# Interface mutations in a minibinder against shikimate kinase

Shikimate kinase from Lactobacillales presents a site where hydrophobic side chains lie among acidic and basic ones. A binder must cover the nonpolar surface while compensating any charged group that it strips of water.

The target sequence is: MAKILIGFMGAGKSTVSRLLDPDFQDMDDIITEKIGMPIAAFFEKEGEDAFREIESETLSNLADSDSTVSTGGGVVESARNRDILAKNGETIYLKADFETLCKRIEADSNNVRPLFINNSRQEFKKIFDRRQALYEEAANIIIDVAGKTPQEIVEEIK

The starting design is a helical minibinder of 92 residues: GVEDFLGFTPEEYRERIREFRRDAVEINDLAERVARGESEYEREFETRMAAAMNVFFDLKAAAKIRGYPDILEELERINYIFLMLLLRPFDK

Here is the predicted structure of the unmutated complex.
Amino acid sequence: MAKILIGFMGAGKSTVSRLLDPDFQDMDDIITEKIGMPIAAFFEKEGEDAFREIESETLSNLADSDSTVSTGGGVVESARNRDILAKNGETIYLKADFETLCKRIEADSNNVRPLFINNSRQEFKKIFDRRQALYEEAANIIIDVAGKTPQEIVEEIK
Amino acid sequence: GVEDFLGFTPEEYRERIREFRRDAVEINDLAERVARGESEYEREFETRMAAAMNVFFDLKAAAKIRGYPDILEELERINYIFLMLLLRPFDK
């Protein structure tokens, strides 16, 4: 049975997955290899419905495994995916409020954080608000990540 | 600025949207390279992403002022691609 981590960007899905299982599966990497191009390029070229179909097939295969899985933040946009996740038994939502997620993204050492702060915050808030209920619908386990280290989060999962 | 686009016809907005879609594919390739650790692409990625974001938000604001609902719908799809999908490589 797979441990599947879901949550908005900045929630720490890959970091926590790696600590749980050094051989964890990154779902976006699997999809990228499958489609042979970056996800955003595929989305633009083939459309969201085509992407969600591939995403659902990939998720279904991973849910049938014993892997630890890190998902993209948009995995919950598909009703089919939410059904797969809810039935999985170990779908873990790494939950934080929007301000906490923004601070984590801003503190991230990657070089896109100044771009995130500029004029995009309102648009990210709209997406966050819509998705929060979707993550809660899909999750078996909800973990509040605010003020916790990745290791503390791992200990709550175990 | 926003004023640069207030005089656009709907077709001029659509042409600019097509340019933006092509740019988004190229910027995403840079994002993937930077996320893999190819640091020689960091400055190019940052420069192009910043320029694209500024133009996009000015274009969207102008289209909103002009009241072109079909254009605004198309910009919302690009907003999604630009904000959520182009930042995915760094959400690890």

Its third helix provides most of the interface, supported by the other two helices and a short tail. All structures and binding outcomes here are computational estimates, not measurements. Each mutant is made from, and compared with, the incumbent, the best design so far.

## R77->N/M84->D

In the binder's third helix, R77 has no stable partner, while M84 rests on target F8, F124 and I127. With asparagine and aspartate in their places, predicted affinity is higher, and this mutant becomes the incumbent. D84 forms a salt bridge with target R131, and N77 grazes target E48. Pairing with the arginine plausibly repays the lost packing, although neither mutation is isolated.

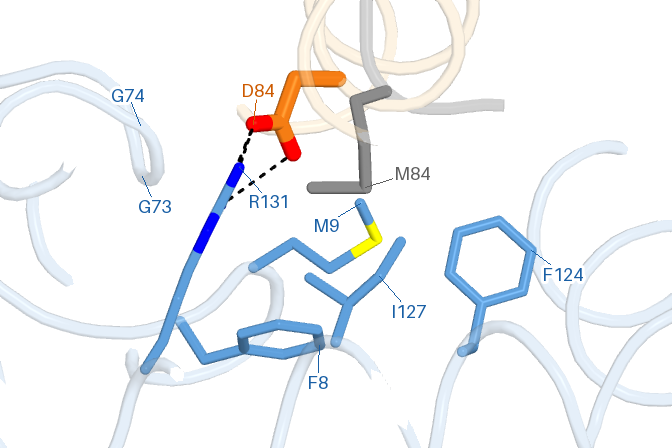
M84->D beside target F8, F124, I127 and R131, with the old side chain gray, the new one orange and target residues blue. Only one of the repeated predictions is pictured each time, with dashes for its possible hydrogen bonds; the text goes by what most predictions agree on, which may be fewer bonds.

## K60->S/N77->R

Serine replaces K60 of the second helix, which now lacks a steady contact, and arginine returns to position 77, at the edge of target E48. Predicted affinity is essentially unchanged, so the incumbent stays. R77 bridges to target E48 and D49, while S60 remains unengaged. This tolerance of arginine suggests that the preceding gain comes mainly from position 84.

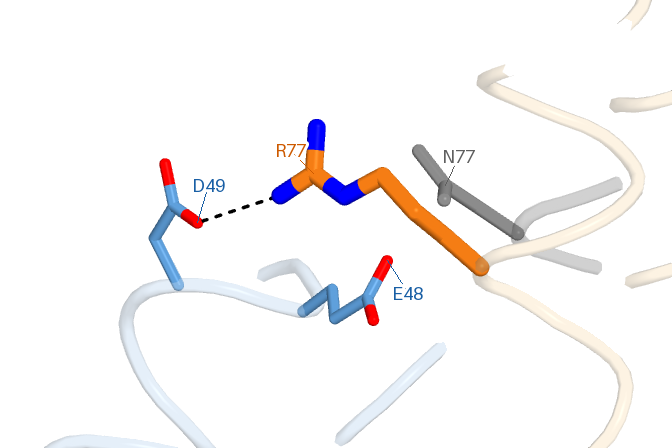
N77->R with target E48 and D49.

## N77->K/D84->W

Lysine replaces the lightly engaged N77, and tryptophan the aspartate paired with target R131. The combination is predicted to destabilize the complex. K77 finds no lasting partner, and W84 only brushes target M9, G74 and R131. Binder Y80 also loses target R130, so the indole may disturb its surroundings without replacing the salt bridge.

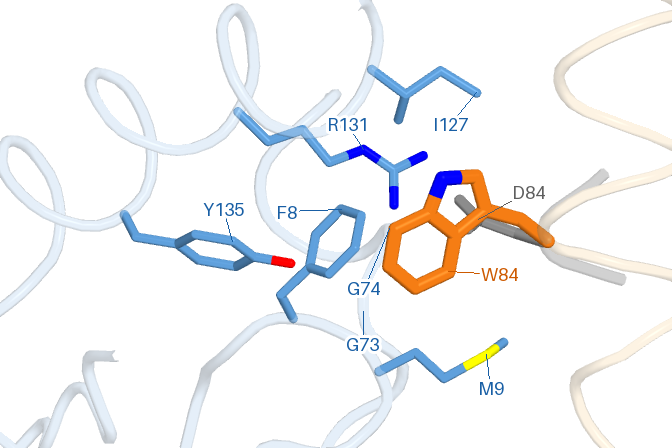
D84->W among target M9, G73, G74 and R131.

## L83->W/L85->Y

Two third-helix leucines become aromatic: L83, which skims target F124 and I127, and L85, which lies against target I39 and F43. By the model, binding is about as likely as before, and the incumbent is retained. W83 extends to target L115 and S120, and Y85 to F51. The binder shifts, however, and lost second-helix contacts with target V112, L115 and F116 may cancel the added packing.

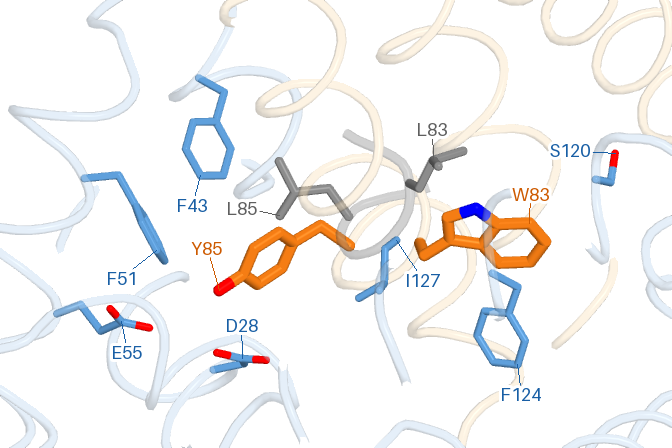
L83->W/L85->Y with target F43, F51, S120, F124 and I127.

## M49->F/D84->V

M49, a second-helix residue against target F116, becomes phenylalanine, and D84, the partner of target R131, becomes valine. Predicted affinity is lower. No reliable binding geometry emerges, but one possible cause is that valine offers the arginine no polar group and, being β-branched, suits a helix poorly.

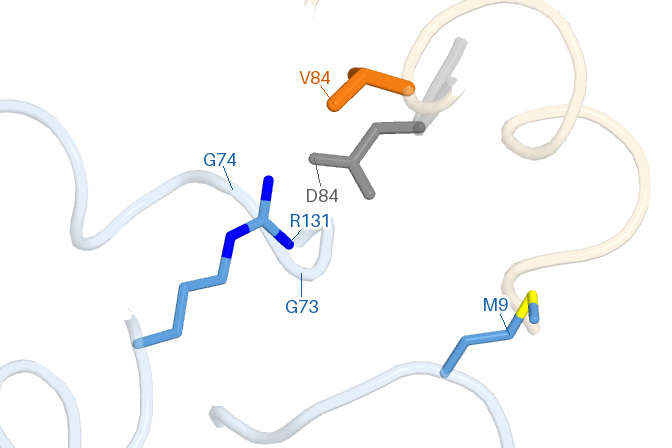
D84->V near target M9, G73, G74 and R131.

## I81->M/F90->Y

Methionine replaces I81, which contacts target F43 and E48. Tyrosine replaces F90, which lies along target N110, V112 and R113 and makes a backbone hydrogen bond to the last. This mutant is less likely to bind, by the model, and its placement is uncertain. Either the more flexible chain or the added hydroxyl could be responsible.

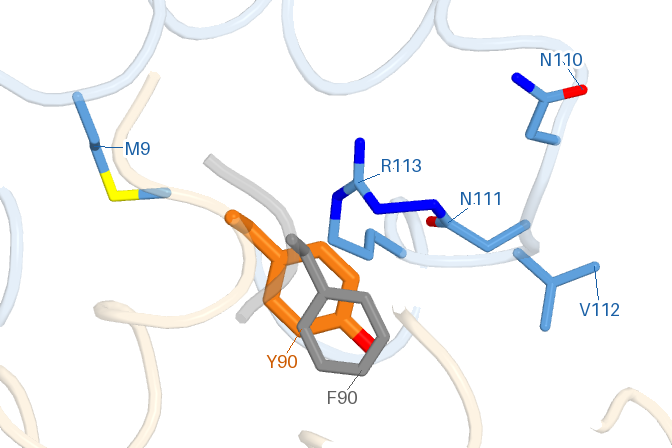
F90->Y beside target N110, V112 and R113.

## E32->I/E46->L

Two binder glutamates become hydrophobic: E32, without a steady partner in the first helix, and E46, against target L115 in the second. The pair lowers predicted affinity. I32 remains unengaged and L46 touches target V112 and L115, while binder F90 loses its hydrogen bond to target R113. That loss may matter, but the contacts do not clearly explain the result.

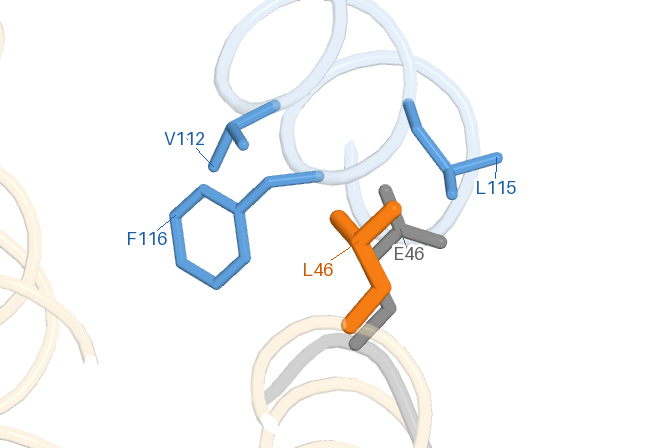
E46->L with target V112, L115 and F116.

## M49->K/D84->S

Lysine takes the place of M49 on target F116, and serine that of D84 opposite target R131. Predicted affinity is far lower, and the binder cannot be positioned with confidence. A charge against an aromatic patch is probably costly, though this mutant alone cannot separate that from the removal of the salt bridge.

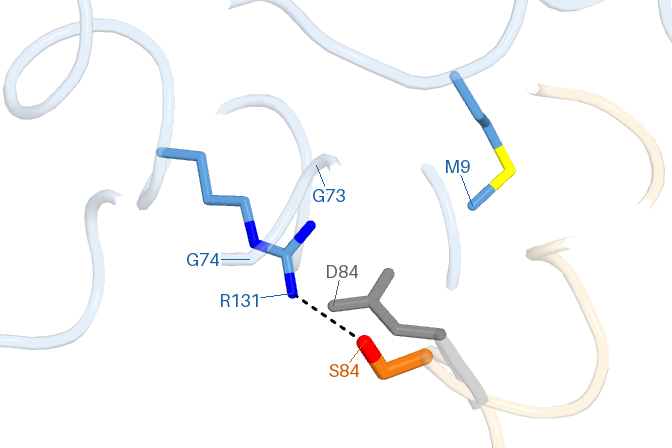
D84->S near target M9, G73, G74 and R131.

## V25->K/N28->Y

In the first helix, V25 meets target A41 and E44, and N28 meets target A40. Substituting lysine and tyrosine is predicted to destabilize the complex severely. The new contacts cannot be assigned, but a helix lying close against two alanines may have little room for larger side chains.

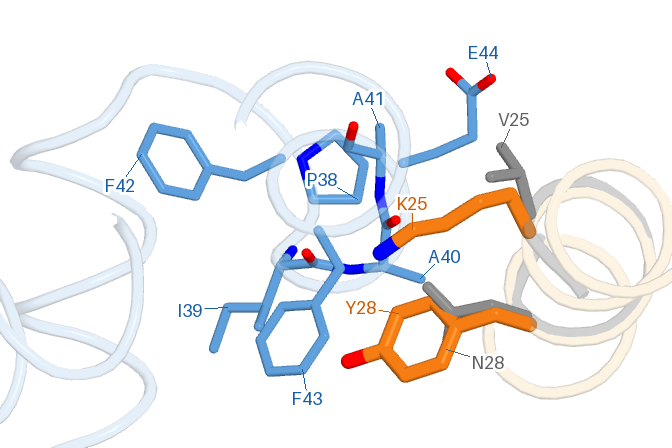
V25->K/N28->Y laid onto the incumbent's pose, with target A40, A41 and E44.

## I81->G/K92->I

I81, on target F43 and E48, becomes glycine, and the terminal K92, loosely touching target S14, D26 and D29, becomes isoleucine. The model finds this mutant much less likely to bind and gives no dependable structure. Glycine presumably removes packing and loosens the helix, while isoleucine is ill suited to polar neighbours.

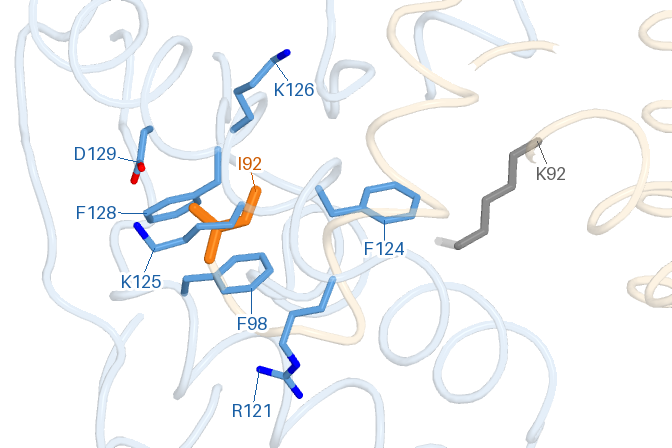
K92->I laid onto the incumbent's pose, with target F98, R121, K125 and F128.

## M53->T/Y80->D

Threonine replaces M53, which grazes target S120 and F124. Aspartate replaces Y80, which covers target I127 and R130 and hydrogen-bonds to the latter. Together they are predicted to destabilize the complex. The binder shifts, T53 has no steady contact, and D80 sits near target E123. Charge repulsion and the missing ring are likely contributors.

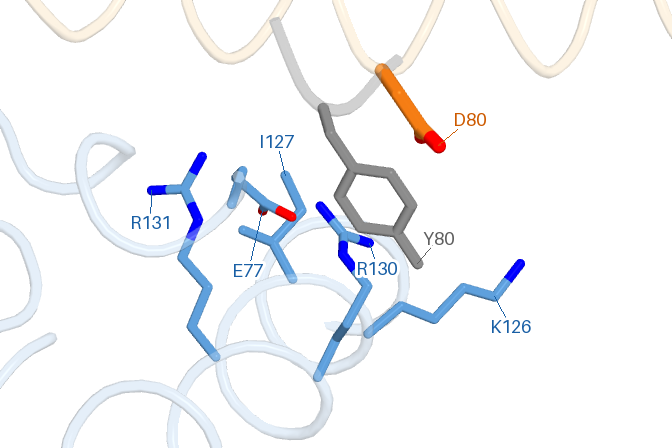
Y80->D with target E77, I127 and R130.

## E46->G/D84->S

E46, against target L115, is reduced to glycine, while serine replaces the aspartate paired with target R131. Predicted affinity is much lower, with no trustworthy arrangement of the chains. Glycine may cost the second helix both packing and rigidity just as the salt bridge is removed.

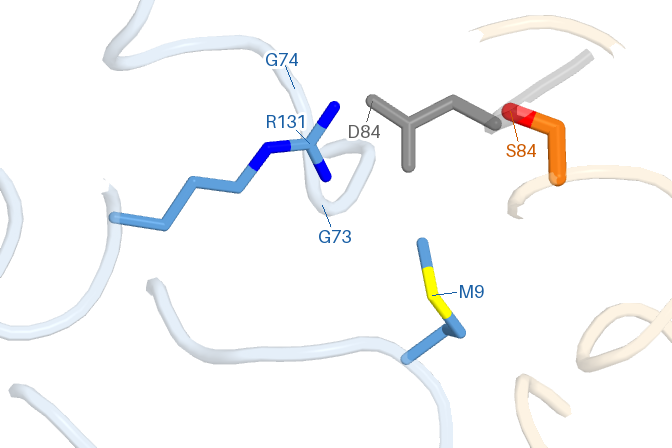
D84->S with target M9, G73, G74 and R131.

## F90->I/K92->R

Isoleucine replaces the F90 ring on target N110, V112 and R113, and arginine replaces K92 near target S14, D26 and D29. Binding becomes far less likely, by the model, and the contacts are unresolved. Because arginine preserves the charge at a marginal position, suspicion falls mainly on the lost ring.

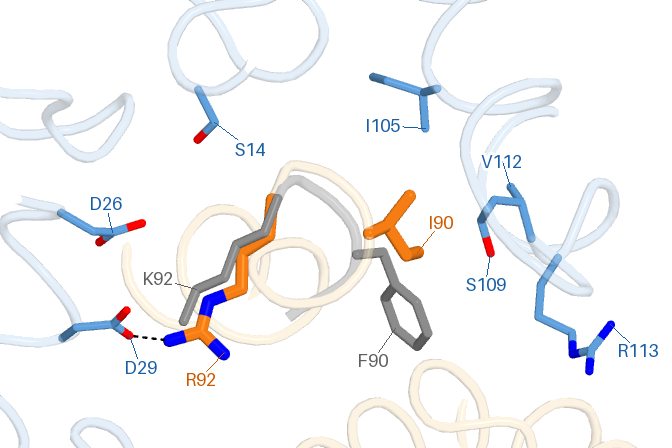
F90->I/K92->R with target S14, D26, D29, V112 and R113.

## L83->E/F90->I

The same replacement of F90 now accompanies glutamate at L83, which lightly touches target F124 and I127. Strong destabilization of the complex is predicted, without a credible pose. The recurrence fits a need for phenylalanine at position 90, but a carboxylate beside hydrophobic residues could be damaging in itself.

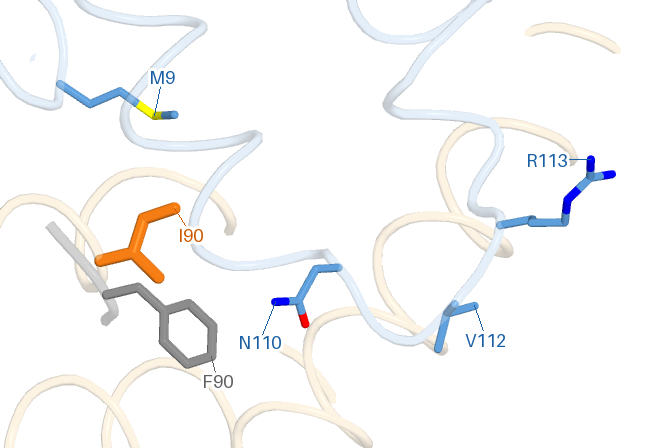
F90->I beside target M9, N110, V112 and R113.

## M49->F/D84->S

Phenylalanine replaces M49 on target F116, and serine replaces D84 opposite target R131. Predicted affinity is far higher, and this mutant becomes the incumbent. In a shifted pose, F49 nestles against target F116, N119 and F124, while S84 hydrogen-bonds to R131.

Earlier mutants allow direct comparisons: alongside F49, serine is favored over valine, and alongside S84, phenylalanine is strongly favored over lysine. Neither mutation ensures a gain with other partners. A small polar residue may let the binder settle so that the ring reaches its aromatic neighbours.

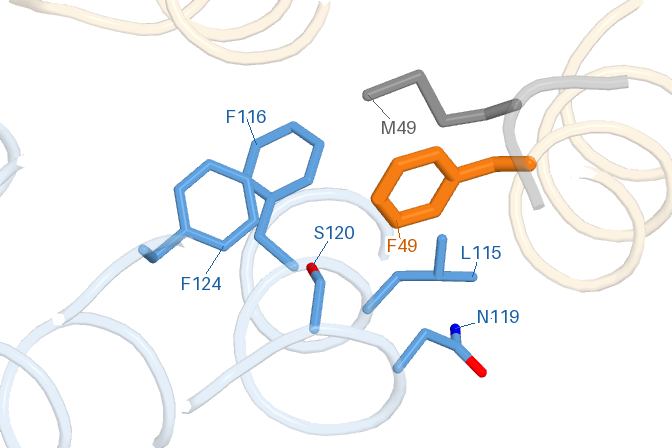
M49->F among target L115, F116, N119, S120 and F124.

## N77->R/I78->A

Neither N77 nor I78 steadily touches the target in the new incumbent. Changing them to arginine and alanine is predicted to stabilize the complex, and both mutations are kept. R77 forms a salt bridge with target E48, while A78 stays out of contact. The bridge may help, but R77 brings no net gain in the earlier mutant with S60, so the altered pose or the alanine may also matter.

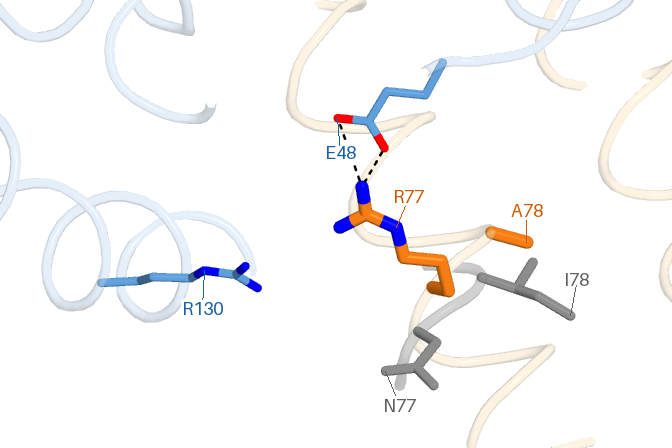
N77->R/I78->A with target E48 and R130.

## M49->F/I78->A/M84->S and what the target wants

The best design overall carries these three net mutations, position 77 having returned to arginine. Its predicted affinity is far higher than that of the start, and its interface is confidently modelled.

Its sequence is: GVEDFLGFTPEEYRERIREFRRDAVEINDLAERVARGESEYEREFETRFAAAMNVFFDLKAAAKIRGYPDILEELERANYIFLSLLLRPFDK

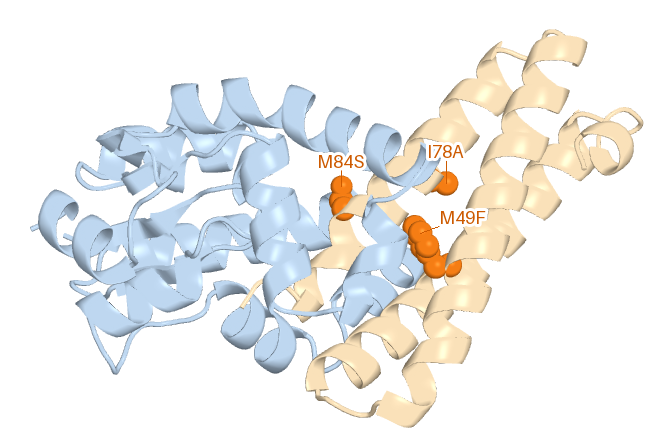
The final complex, with the target pale blue, the binder pale orange and side chains that differ from the start as orange spheres.

The predictions favor a largely hydrophobic third helix, with I81 and L85 on target F43, L83 and L87 on target F124, Y80 across target I127 and R130, and F90 on target V112. Polar partners accompany this core: binder R77, R88 and D91 pair with target E48, D28 and K13, respectively, although positions 88 and 91 are never varied. The clearest preference is for a small hydrogen-bonding residue at 84, facing target R131, together with phenylalanine at 49, which finally rests on target L115 and S120.

With the caution that mutations come in pairs, the predictions disfavor valine or tryptophan at binder position 84, lysine at 49, acids at 80 or 83, glycine at 46 or 81, bulk at 25 and 28, and replacement of F90. Extra hydrophobic contact at 46, 83 and 85 brings no predicted benefit in the combinations tried.